# Designing a minibinder for a DUF4296 protein

The starting design is a helical minibinder of 71 residues: MEKFLAAFSPKVKKILARNPMYFFSIMKYYHQGDAEGLREAFEDLKKELSPEEQEDLSKAEKKLIANIEAQ

Its target is a DUF4296 domain-containing protein from Cytophagales: MRLIHPVNGRLERAMTMRTFLIIGLILFGCASKEAVPAGILTSEEMVEMYSEMYLAEEKVNRMGLPRDSAVKVFKIIERKVFEKTKVSDTVFRQSIHYYMDRPLEMEQIYTAVVDSLNLREQRTTVKSVKE

Folding the sequences together gives this model.
Amino acid sequence: MRLIHPVNGRLERAMTMRTFLIIGLILFGCASKEAVPAGILTSEEMVEMYSEMYLAEEKVNRMGLPRDSAVKVFKIIERKVFEKTKVSDTVFRQSIHYYMDRPLEMEQIYTAVVDSLNLREQRTTVKSVKE
Amino acid sequence: MEKFLAAFSPKVKKILARNPMYFFSIMKYYHQGDAEGLREAFEDLKKELSPEEQEDLSKAEKKLIANIEAQ
């Protein structure tokens, strides 16, 4: 039985023969958090974008507009979020689509957004709802 | 989350990815168990889409509503 670690800096030779199966199996259980494909937002960047979009929706909802008008304002505010964050629409769309196939990572992003917004809401609510 | 994302065909995923605020709203209402909010978000999104895209969204909406009601 050989060590499964030909990875002592000699990885490139061992990868050609049996590596397809062994490395593939190991990597399935360890989606890297550190690197996403080029043109894809990291999980942290996704959290920022989701949070900005949620806050934008809340602003529109508080305007008390008729639904048709709210939808139009919604689109305007969406574009302002892209401008504020300097994230292109294309990159964000590609990133959403990427994470739609990765439920665990999408759940982590969603949970972090909810936690961030709950902390913000608690600070505001304590001052306004306490009465 | 896996049941939520499983409701979307590839066509619906493309629609939602290009409409991020609707996608976020639909995800929020689903996790809150808010079927009325979910229906409203789908209704608003459908107004911007072709009849064929509306039909694809309606299939996803039905799955999400059924998942909420099964809880």

No experiment stands behind these structures and outcomes; all are predictions.

The binder's first two helices lie against target I96, M100 and P103. Helix 3 runs past target Y50, Y54, E57 and Y110, while helix 4 forms salt bridges around target R67. Each variant changes the binder and is compared with the reference, the best design so far.

## Helices 2 to 4 and their charged neighbours

What happens to affinity with S to I at position 25?

Prediction: Affinity holds steady. A hydrogen bond from helix 3 to target E57 gives way to packing against the same residue, apparently an even trade. Serine stays.

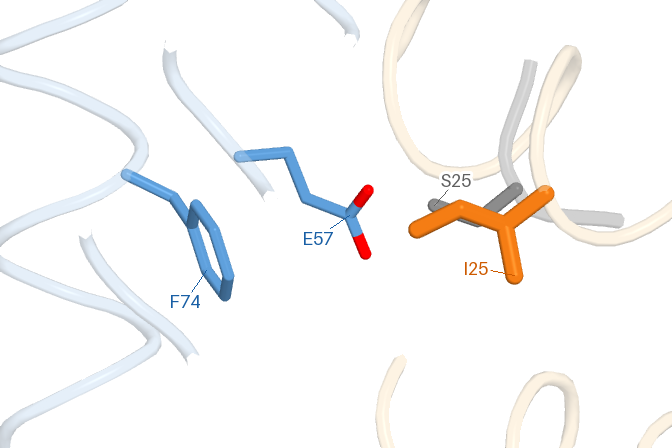
S to I at position 25 near target E57 and F74, with the old side chain gray, the new one orange and target residues blue. The close-ups each come from a single predicted structure, whose polar contacts are dashed; some don't hold up in repeat predictions, and the text doesn't count them.

Should we expect R to L at position 18 to improve the binder?

Prediction: No, expect no meaningful difference. Leucine in helix 2 rests against target R93, which arginine only grazes, but the change is not kept.

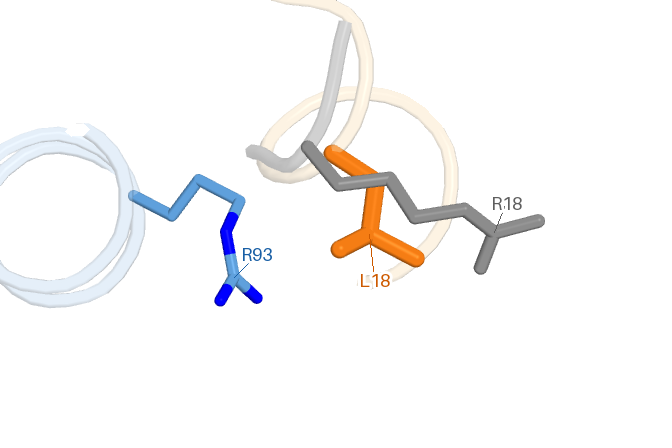
R to L at position 18, beside target R93.

How would M to L at position 27, R to Y at 39 and E to A at 40 affect the interaction?

Prediction: They would likely leave it as it is. Leucine retains target Y110 and adds Y50, while the other two positions have little or no target contact either way. The reference stands.

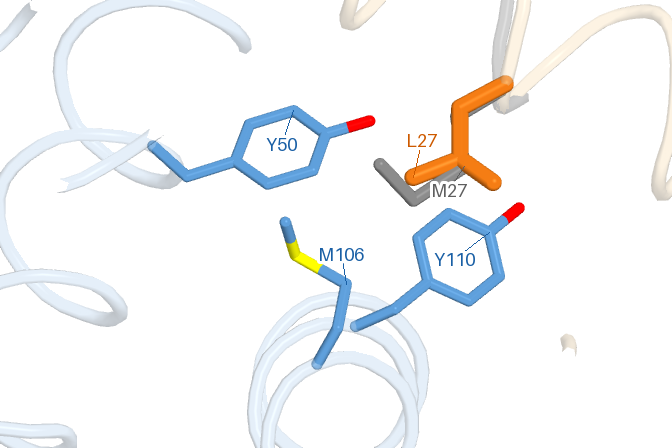
M to L at position 27, with target Y50, M106 and Y110.

What happens to affinity with E to W at position 43 and K to E at 47?

Prediction: Affinity rises. Helix 4 gives up salt bridges to target R67 and D68, and neither new residue makes a lasting contact. However, binder K47 no longer sits near the positive target R67, and binder P20 gains packing and a backbone hydrogen bond with target Y50. Relieved repulsion may help, though neither change is tested alone. Both enter the reference.

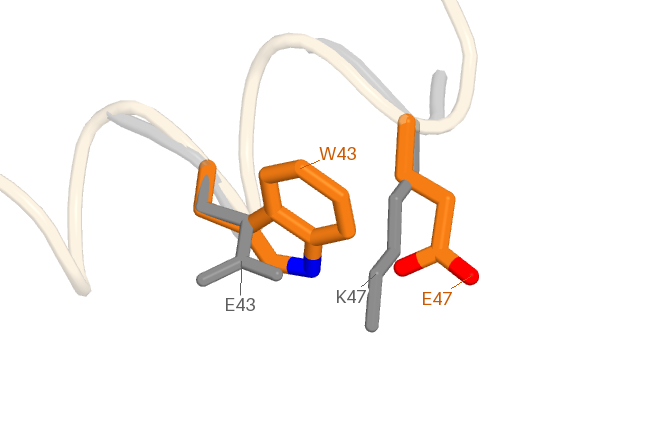
E to W at position 43 and K to E at 47, with the old binder overlaid on the new pose.

## The surfaces around target M100 and Y50

Should M to Q at position 1, K to L at 14 and F to Y at 23 improve the binder?

Prediction: No, expect a large decline. Leucine gains packing with target H97, but glutamine loses most of methionine's contact with target P103, M106 and E107. Tyrosine also loses target M106, and binder P20 leaves target Y50. Added polarity may suit this largely nonpolar patch poorly.

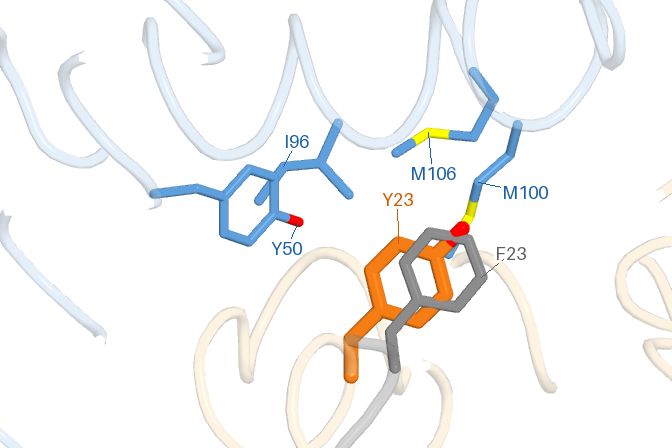
F to Y at position 23, among target Y50, I96, M100 and M106.

How would L to E at position 5 and K to E at 13 alter the interaction?

Prediction: They would weaken it. Position 5 loses target M106 and puts a charge against nonpolar side chains. Position 13 swaps its salt bridge to target D101 for a like-charge encounter. Either could be costly.

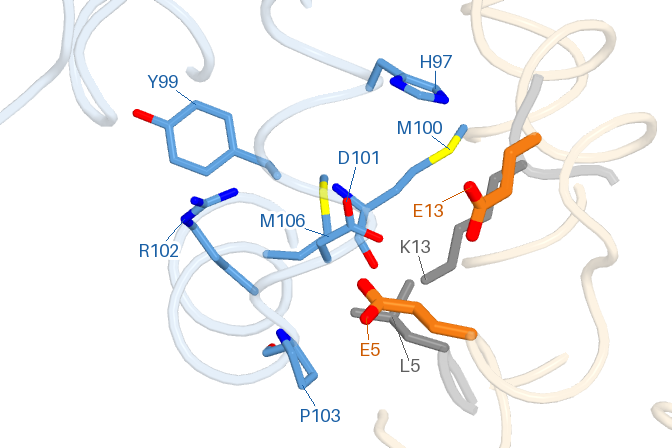
L to E at position 5 and K to E at 13, near target M100, D101, P103 and M106.

What does M to R at position 21 do to affinity?

Prediction: Affinity falls. Arginine forms a salt bridge with target E57 and keeps F74, but gives up target Y50, M53 and Y54. Binder P20 also loses target Y50. In this setting, the charge pair seems not to repay the lost packing.

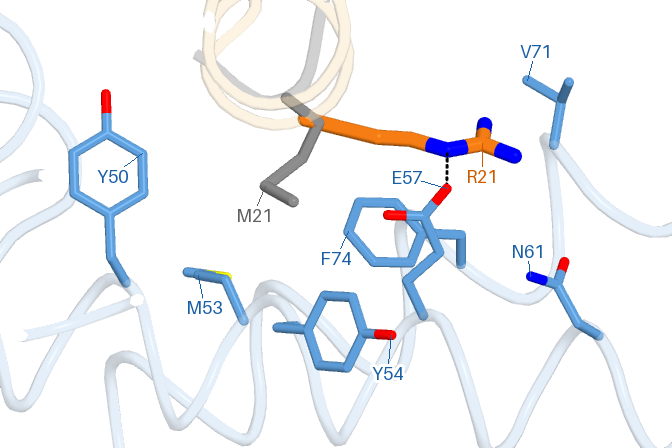
M to R at position 21, with target Y50, M53, Y54, E57 and F74.

Would L to I at position 5 and M to R at 27 make a better binder?

Prediction: No, expect a steep decline. Isoleucine holds target M100 but loses P103 and M106. Arginine pairs with target E107 and keeps Y110, yet it too loses M106. Thinner nonpolar packing is a plausible cause.

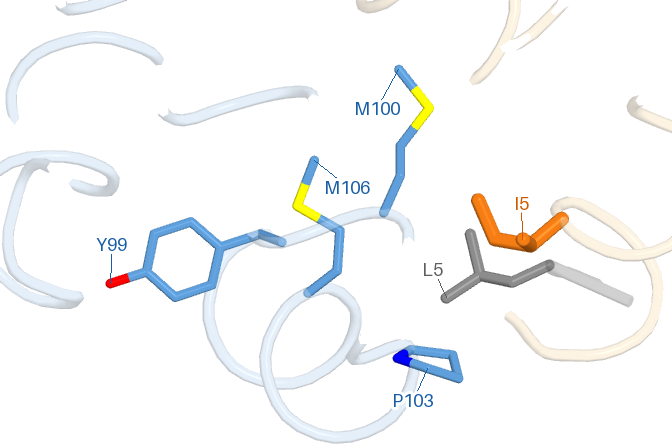
L to I at position 5, near target M100, P103 and M106.

How would R to E at position 18, M to Q at 27 and K to E at 62 affect binding?

Prediction: They would weaken it. Binder E18 gains a backbone hydrogen bond with target R93, glutamine loses target M106, and position 62 stays off the interface. The binder also shifts, losing contacts with target Y50 and Y54, so blame is hard to assign.

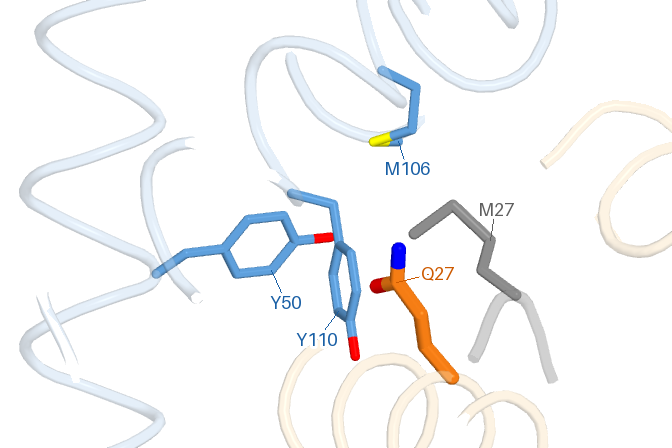
M to Q at position 27, with target Y50, M106 and Y110.

Where does affinity go with L to I at position 5, K to L at 13 and F to M at 24?

Prediction: It falls sharply. Position 5 loses target M106, position 13 loses its salt bridge to target D101, and position 24 keeps target Y50 and Y54 but no longer reaches Y110 or V113. These losses may add up.

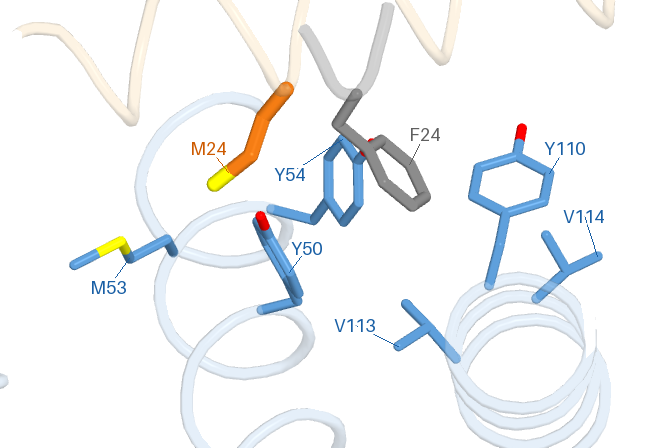
F to M at position 24, among target Y50, Y54, Y110 and V113.

Should we expect an improvement from K to L at position 13 alone?

Prediction: No, expect a decline. Leucine still lies against target M100 but cannot pair with D101. Lysine probably suits this spot because its hydrocarbon stem packs while its tip supplies a positive charge. The reference still carries only the changes at 43 and 47.

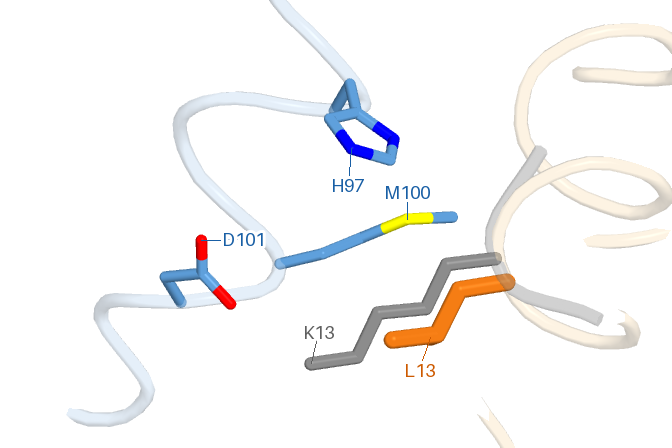
K to L at position 13, beside target H97, M100 and D101.

## Helix 3 and the amino-terminal helices

How would R to Q at position 18, M to R at 21 and F to M at 24 alter the interaction?

Prediction: They would strengthen it. Glutamine, like arginine before it, only brushes target R93, and position 21 retains just target F74. Binder M24 leaves target Y110 and V113 but contacts Y50, M53 and Y54, with a backbone hydrogen bond to Y54. It thus covers the residues that position 21 vacates, which may explain why arginine works here despite hurting alone. All three changes join the reference.

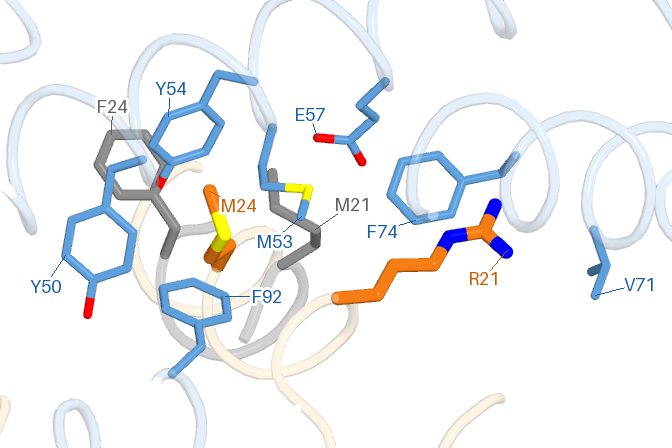
M to R at position 21 and F to M at 24, with target Y50, M53, Y54 and F74.

What happens to affinity with R to F at position 21?

Prediction: Affinity falls. The ring keeps target F74 and adds M53 and E78, so the contacts do not explain the decline.

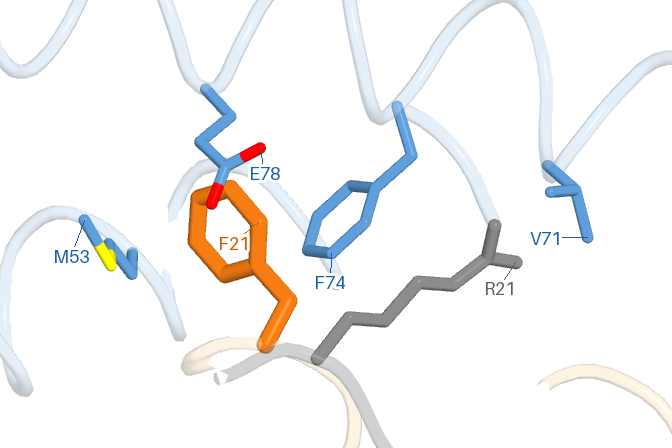
R to F at position 21, near target M53, F74 and E78.

Should E to V at position 2 and L to M at 5 improve the binder?

Prediction: No, expect a decline. Valine touches target P103 as glutamate does, but methionine loses it while keeping target M100 and M106. Leucine's shape may fit better, though its role is not isolated.

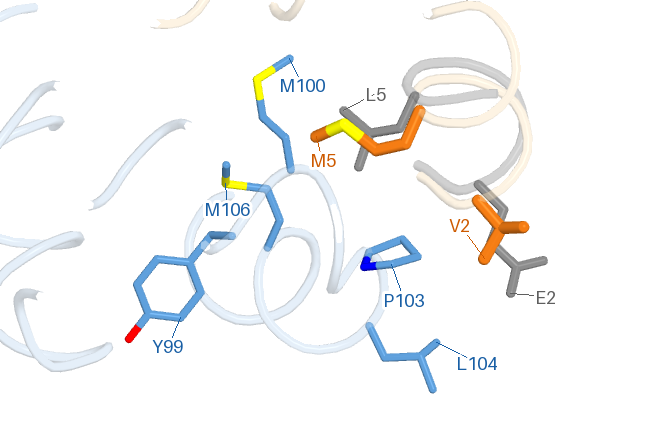
E to V at position 2 and L to M at 5, near target M100, P103 and M106.

How would L to F at position 5, I to L at 15 and M to F at 24 affect binding?

Prediction: They would weaken it. Position 5 keeps its partners, and position 15 has no lasting ones. Binder F24 trades target M53 and Y54 for F92 and I96, and its backbone hydrogen bond moves to target Y50. Uncovering target M53 and Y54 may matter with arginine at 21.

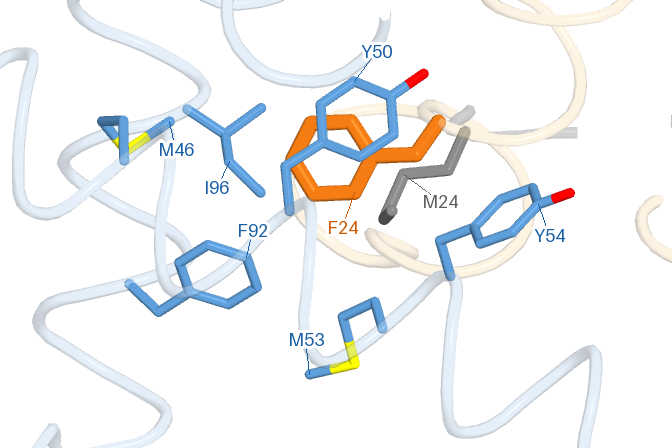
M to F at position 24, among target Y50, M53, Y54, F92 and I96.

What does S to A at position 25 do to affinity?

Prediction: Affinity rises. Alanine drops the hydrogen bond to target E57 and makes no steady contact itself. Binder R21 now packs against that glutamate and takes over the salt bridge from binder K28. A small nonpolar neighbour may leave the glutamate free to pair this way. Alanine is kept.

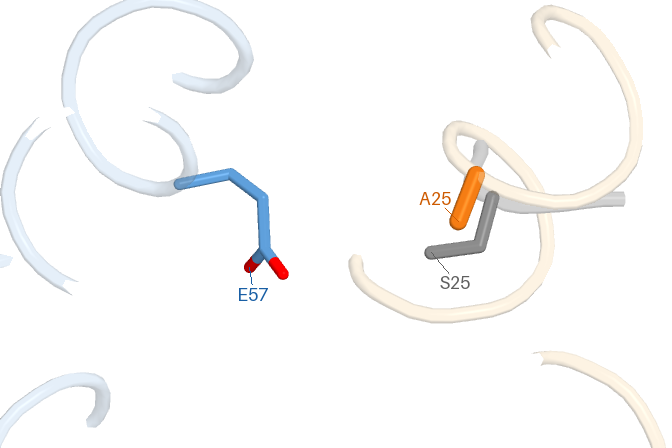
S to A at position 25, beside target E57.

## The whole interface

This variant is the best overall and is predicted to bind far better than the start. It carries Q18, R21, M24, A25, W43 and E47: MEKFLAAFSPKVKKILAQNPRYFMAIMKYYHQGDAEGLREAFWDLKEELSPEEQEDLSKAEKKLIANIEAQ

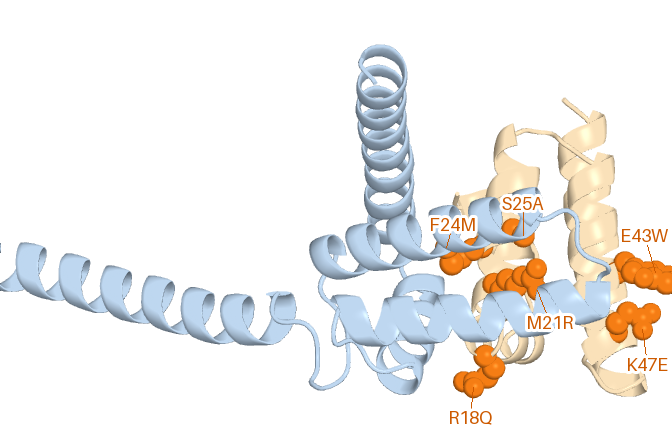
The final complex, with the target pale blue, the binder pale orange and side chains that differ from the start as orange spheres.

The predictions favor nonpolar cover from binder M1, L5, A17, F23 and M27 across target I96, M100, P103, M106 and Y110, with lysine at 13 pairing with target D101. On helix 3 they favor a combination: methionine at 24 against target Y50, M53 and Y54, arginine at 21 reaching target E57 and F74, and a small alanine at 25.

They argue against removing the positive charge at 13 or using arginine at 21 without methionine at 24. More tentatively, since these changes come in groups, they disfavor replacing leucine at 5, adding polarity at 1, 23 or 27, and leaving a positive charge at 47 beside target R67.